# Minibinder swaps against a bacterial GNAT acetyltransferase

The target was a bacterial acetyltransferase (GNAT) family protein.

Target sequence: MFKLETPRLVLREMTEDDAPLMLAVLNDPDFLRNVGDRGVRNEEDARRYIIDGPIAAYKRQNFGMYKVELKDGKPIGLCGLVKRDGLDDVDIGFALLPDFRSQGYALEAAEAVMQFARDVVGLKRVVAIAQPANLPSVQLLEKLGMQQERKIQLPNDDEELLLMAWESDQA

Starting binder sequence: MSRNFERRFAALERRVEAKGDPKLVEIAERFRRLVEEYGGDSEESRQFLTRFLKALMSDEPPEDLAEALEEFVEALRKKQ

Computed backbone of the complex, before any changes:
Amino acid sequence: MFKLETPRLVLREMTEDDAPLMLAVLNDPDFLRNVGDRGVRNEEDARRYIIDGPIAAYKRQNFGMYKVELKDGKPIGLCGLVKRDGLDDVDIGFALLPDFRSQGYALEAAEAVMQFARDVVGLKRVVAIAQPANLPSVQLLEKLGMQQERKIQLPNDDEELLLMAWESDQA
Amino acid sequence: MSRNFERRFAALERRVEAKGDPKLVEIAERFRRLVEEYGGDSEESRQFLTRFLKALMSDEPPEDLAEALEEFVEALRKKQ
Repeated sequence: MFKLETPRLVLREMTEDDAPLMLAVLNDPDFLRNVGDRGVRNEEDARRYIIDGPIAAYKRQNFGMYKVELKDGKPIGLCGLVKRDGLDDVDIGFALLPDFRSQGYALEAAEAVMQFARDVVGLKRVVAIAQPANLPSVQLLEKLGMQQERKIQLPNDDEELLLMAWESDQA
Repeated sequence: MSRNFERRFAALERRVEAKGDPKLVEIAERFRRLVEEYGGDSEESRQFLTRFLKALMSDEPPEDLAEALEEFVEALRKKQ
């Protein structure tokens, strides 16, 4: 089974059995405020969301959003790569459950995902979007080697977001 | 072949060698020959390169990767 390993974490592809994790992440108050409401209300909704999103992405493009686990298998959140409407480039995203924030886990997972993006997928550019006032997220993205590029608006959303990007030096 | 593809291909070959599995070596050598024969850095070859690198990060049997290689060969022959 595919995995990315870090000193404290394992990132794995999601299956339908991860519906409880997905439900918890998508309904976390910080996710709702910073990312939005995906309309996922129960485990049946969450399974469909996993099938239509991450699982479909793994089949289509060989990468996607991954579950993040501690070494003992405890799920703590999500981190991975997404191709979304409104952006030309693949973007990186992460969301941890509340008990696992502020312990360096998001950065650790995201660093592994960035290395996978560069070395395995071969991406020459990875972007991220963040609310400009979300300084912790902006600072984390800067630690990944991303630079602030411009303000953007996503389709059907009047909120101004900060586009950040990493680009390869290689042709 | 682009610099990015060459870098990733070289990384593939190093990882295959480190694993020490003769079946993976054979698949990698066949893949290199196909890439050289069919002009290198194509969408199909990039997809298979990613697929191979992912397989090395998993417990996937070499037989499944060999099947994926045959699908890559078939895709190349359809394009000529």

All structures and affinity changes here were predicted by computer, and none was measured.

## Round 1: N4S, L53A

Together, N4S and L53A were expected to reduce affinity, so the starting design remained the parent. On binder helix 1, S4 gained a hydrogen bond to target K124, which N4 had only grazed. On helix 3, L53 had rested against target V120, but the short A53 hardly reached it. Binder T50 also stopped packing against V120, and binder R7 lost its salt bridge to target D119. These losses may have outweighed the new polar contacts.

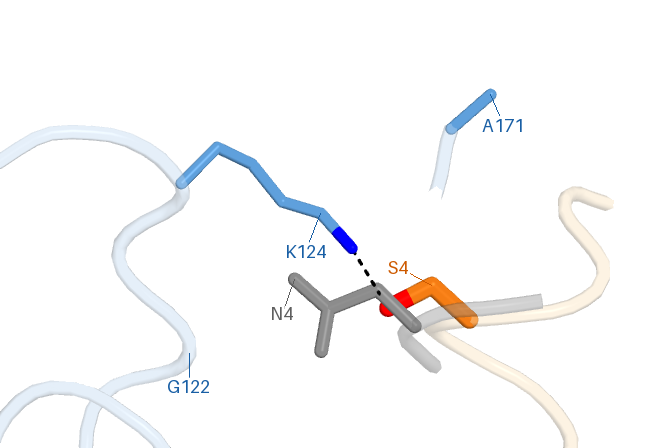
N4S beside target G122, K124 and A171, with the old side chain gray, the new one orange and target residues blue. Throughout, dashed lines are the polar contacts of just the one model drawn; a bond that most other predictions lack is treated as absent in the text.

## Round 2: N4K, T50I

N4K with T50I was expected to reduce affinity sharply and was discarded. Binder T50 had sat against target V120 and V121, hydrogen-bonding to the V120 backbone. Isoleucine is larger and lacks the hydroxyl, while K4 could have brought a positive charge near target K124. The variant could not be placed reliably on the target, so neither explanation could be checked.

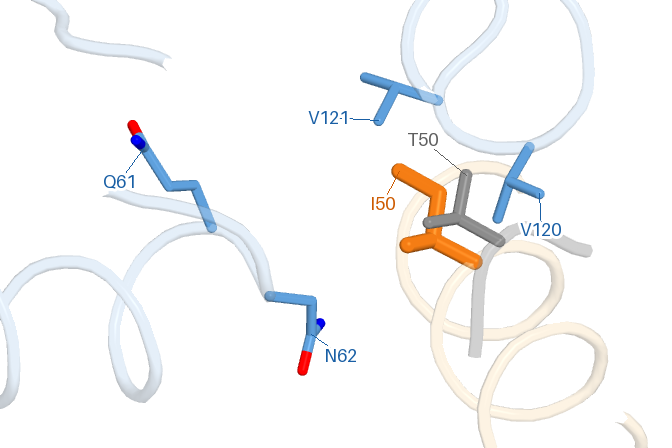
T50I with target Q61, N62, V120 and V121.

## Round 3: K54V, S58R

A large gain in affinity was expected from K54V and S58R, and this variant became the parent. On binder helix 3, K54 had formed a salt bridge with target E13, bonded to the backbone of N62 and lain against F2, N62 and F116. V54 kept only the packing with N62 and F116.

One turn along, S58 had touched target M1 and F2. R58 stayed against F2, took over the E13 salt bridge and hydrogen-bonded to the backbone of target Y58. The pair plausibly divided the work better, with a compact hydrophobe beside F116 and a long, charged side chain reaching the polar groups.

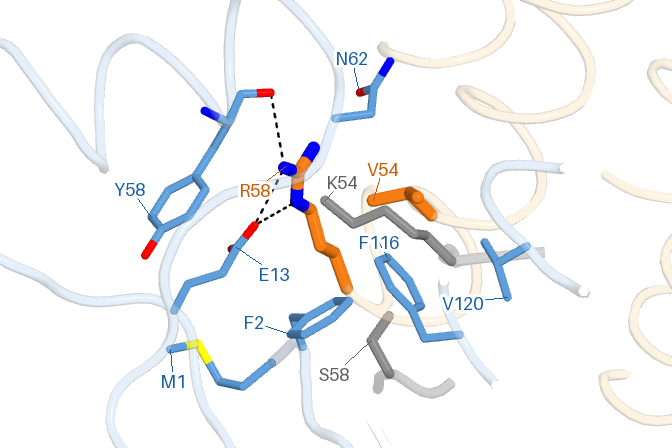
K54V and S58R with target F2, E13, Y58, N62 and F116.

## Round 4: V54K, R58T

V54K and R58T were expected to reduce affinity greatly, and the parent stood. Binder K54 reclaimed target E13 and the N62 backbone but did not pack against F116. T58 retained F2 while giving up arginine's bonds to E13 and target Y58, and binder R7 lost its bridge to D119. Simply having a salt bridge to E13 was apparently not enough.

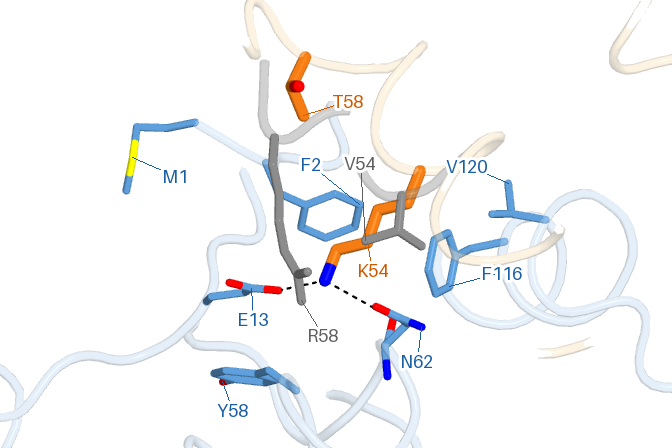
V54K and R58T with target F2, E13, Y58, N62 and F116.

## Round 5: S2E, R8E

The swaps S2E and R8E were expected to reduce affinity steeply and were dropped. On binder helix 1, R8 had lain along target D119 and G122 and hydrogen-bonded to the backbone of V120 and V121. E8 merely brushed R118 and D119, and binder R7 lost its salt bridge. Glutamate cannot donate to backbone carbonyls, and D119 may have repelled it. Binder position 2 lost only a faint contact with target A171.

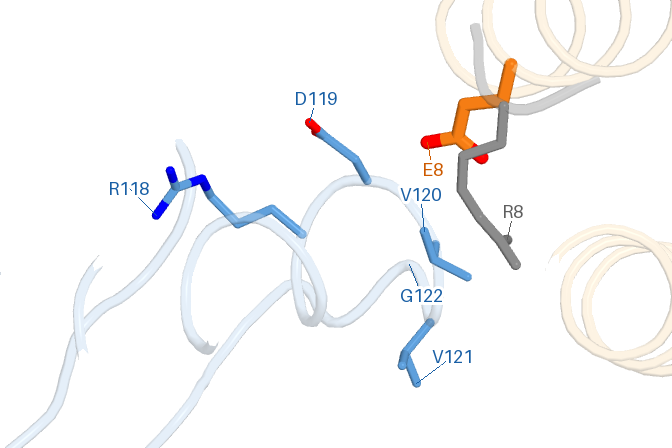
R8E beside the target stretch from R118 to G122.

## Round 6: T50V, L53I

T50V and L53I were expected to enhance affinity, and both entered the parent. Binder V50 gave up threonine's hydrogen bonds to the backbone of target V120 and V121 but still packed against V121. I53 covered V120, as leucine had. No new contact explained the gain, though branched hydrophobic side chains may have fitted the two target valines better. Valine is about the size of threonine, which might be why it was tolerated where the larger isoleucine in round 2 apparently was not.

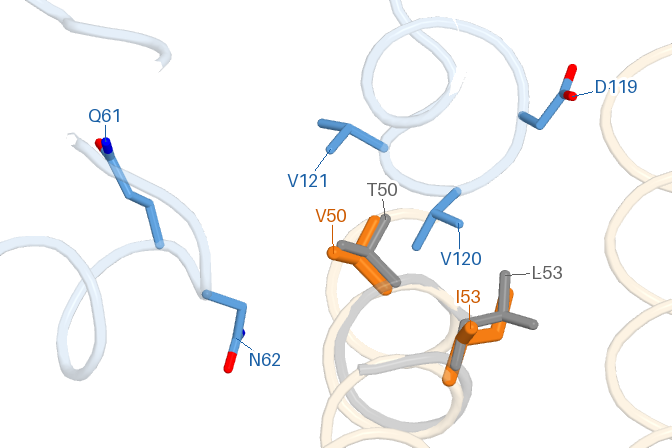
T50V and L53I with target N62, V120 and V121.

## Round 7: R14A, L69F

With R14A and L69F, affinity was expected to stay about level, and the parent was kept. Neither binder position, 14 on helix 1 or 69 on helix 4, held a lasting contact with the target before or after.

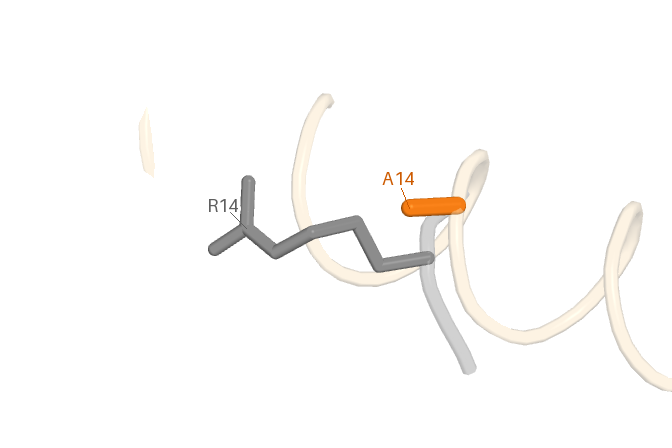
R14A, with no target residue near enough to be drawn.

## Round 8: R8N, D59E

The pairing of R8N with D59E was expected to reduce affinity and was set aside. Binder N8 only skimmed target R118, D119 and G122, probably being too short to make arginine's bonds to the V120 and V121 backbone. In the binder loop after helix 3, E59 grazed target M1 just as D59 had. Binder M57 also lost its packing against V120.

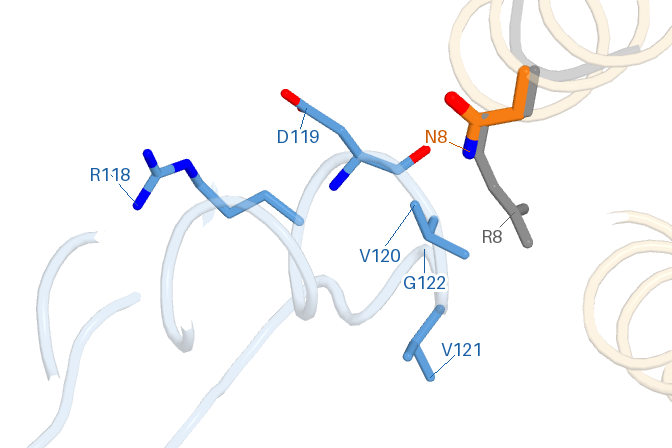
R8N with target R118, D119, V120, V121 and G122.

## Round 9: A11L, L69F

No real change in affinity was expected from A11L and L69F, so neither was kept. On binder helix 1, leucine extended far enough to brush target D119 and V120, where alanine had made no stable contact. F69 again stayed clear of the target.

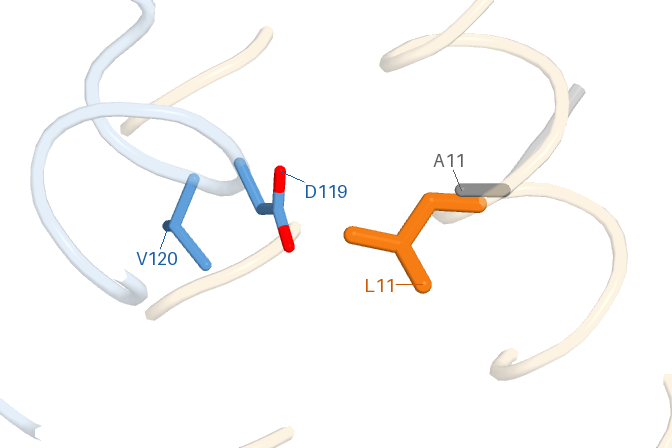
A11L near target D119 and V120.

## Round 10: R8Y, R51Y

R8Y plus R51Y was expected to reduce affinity substantially, leaving the parent in place. Binder Y8 lay against target D119 and G122 and bonded to the R118 backbone, but the bonds to V120 and V121 were gone. On helix 3, Y51 scarcely met target N62, against which R51 had packed. Binder M57 and R58 also lost packing with target V120 and F2, respectively. Like glutamate and asparagine, tyrosine did not reproduce R8's backbone bonds, suggesting that these mattered more than bulk.

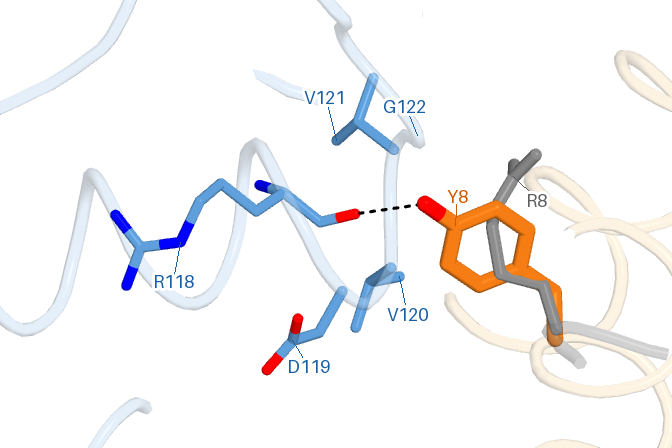
R8Y with target R118, D119, V120, V121 and G122.

## Round 11: R15I, R58F

A large drop in affinity was expected for R15I and R58F, which were rejected. The variant yielded no dependable binding geometry. In the parent, binder R15 had only brushed target V120, whereas R58 packed against F2 and bonded to target E13, Y58 and N62. Phenylalanine can make none of those polar bonds, so it was the likelier cause.

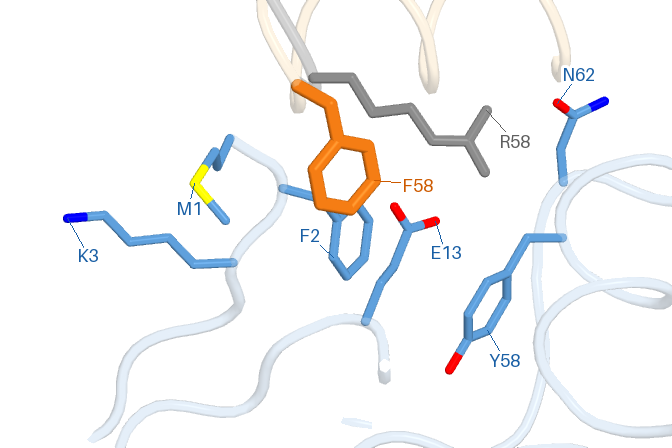
R58F, laid onto the parent's pose, with target F2, E13, Y58 and N62.

## Round 12: A11L, R46Q, A55G

The trio A11L, R46Q and A55G was expected to enhance affinity and became the parent. Binder L11 again made light contact with target D119 and V120, while positions 46 and 55 on helix 3 had no persistent target contact before or after. Binder D59 gained a hydrogen bond to the backbone of target M1. A small shift at the end of helix 3 might have helped, but that bond had also appeared in round 10, and the contacts did not clearly explain the gain.

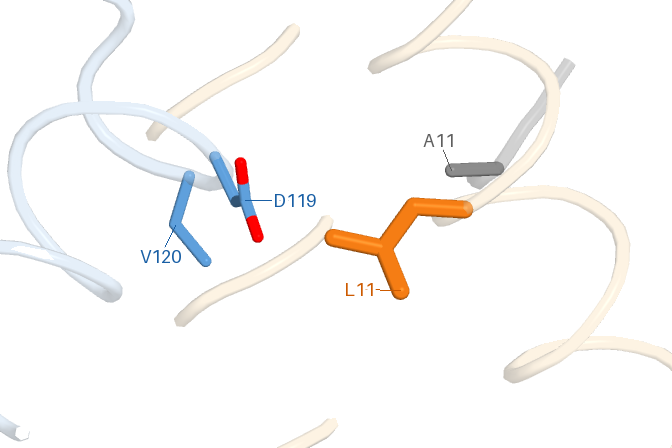
A11L beside target D119 and V120.

## Round 13: R7K, R58L

Combining R7K with R58L was expected to reduce affinity severely, and the parent was retained. The complex could not be modelled with confidence. Lysine preserved the charge that binder R7 had offered target D119, though with a shorter reach. Leucine could not replace R58's bonds to target E13, Y58 and N62, probably the greater loss.

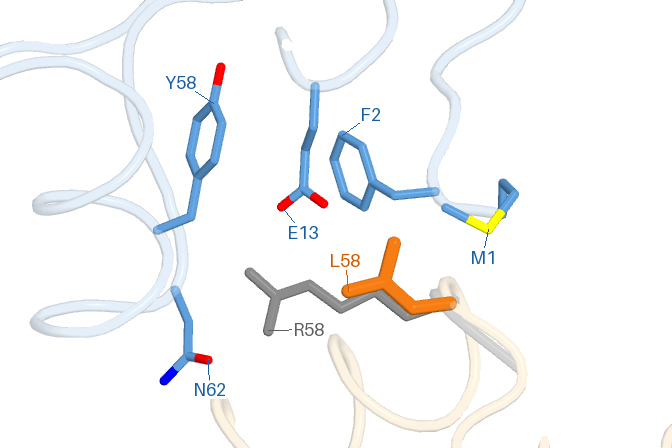
R58L, overlaid on the parent's pose, with target F2, E13, Y58 and N62.

## Round 14: R58W, D59V

R58W and D59V were expected to reduce affinity markedly and were not carried forward. Again, no trustworthy placement emerged. Tryptophan could not form binder R58's salt bridge with target E13, and valine may have disturbed the binder loop where D59 bonded to the backbone of target M1.

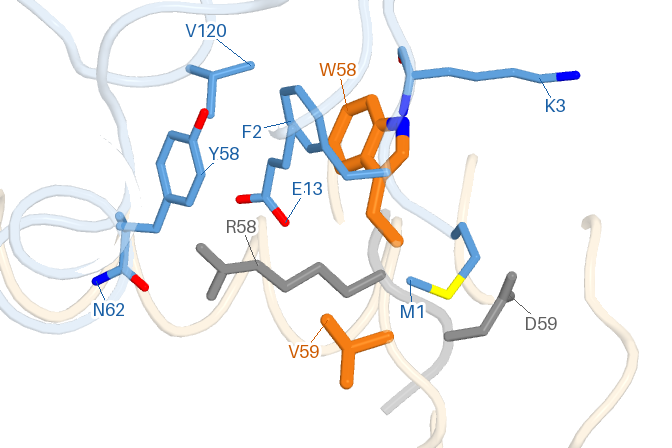
R58W and D59V, set onto the parent's pose, with target M1, F2, E13, Y58 and N62.

## Round 15: F9R, E17K, V54K

For F9R, E17K and V54K, affinity was expected to fall heavily, so the parent stayed. The predicted arrangement was too uncertain to interpret. Binder V54 had packed against target N62 and F116, and lysine there could have competed with binder R58 for target E13. Binder F9 and E17 had not engaged the target, but replacing them may have destabilized the binder's fold.

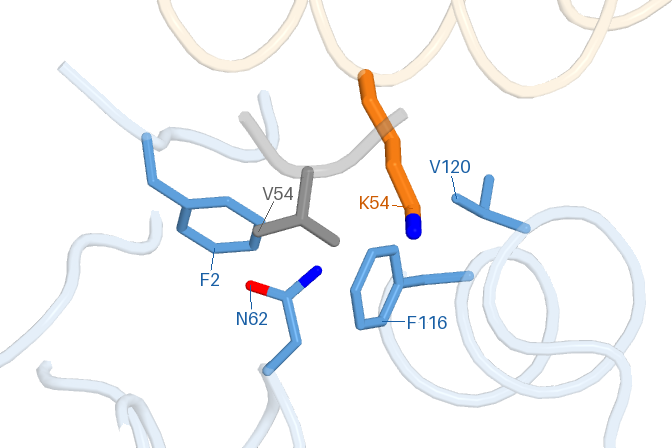
V54K with target F2, N62, F116 and V120.

## The final design

The best design came from round 12 and carried A11L, R46Q, T50V, L53I, K54V, A55G and S58R. Its interface was modelled with confidence, and its expected affinity was far above that of the start.

Final binder sequence: MSRNFERRFALLERRVEAKGDPKLVEIAERFRRLVEEYGGDSEESQQFLVRFIVGLMRDEPPEDLAEALEEFVEALRKKQ

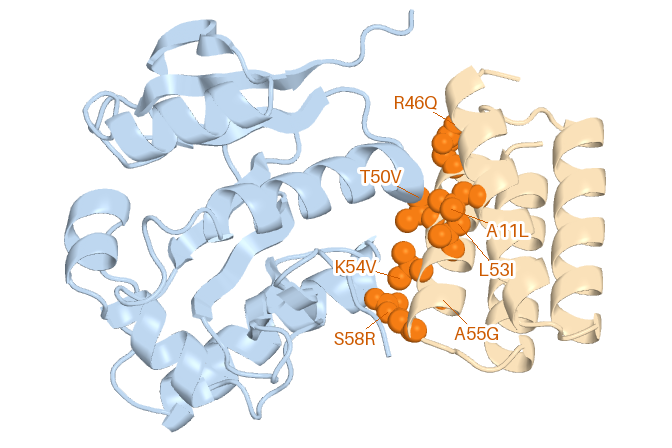
The final complex, with the target pale blue, the binder pale orange and side chains that differ from the start as orange spheres.

## What this target wants

The predictions favored a hydrophobic center on binder helix 3: V50 against target V121, I53 against V120, a compact V54 against N62 and F116, and M57 against F2 and F116. Binder M57 also made a backbone-to-backbone hydrogen bond with target F2.

On either side, they favored arginines. Binder R58 paired with target E13 and bonded to N62 and the Y58 backbone, while the neighboring D59 bonded to the M1 backbone. On helix 1, R7 paired with target D119, and R8 bonded to the backbone of V120 and V121.

Since swaps always came in groups, individual effects remained inferences. With that caution, the predictions argued against replacing binder R8 or R58, returning lysine to position 54, shrinking position 53 to alanine or enlarging position 50 to isoleucine.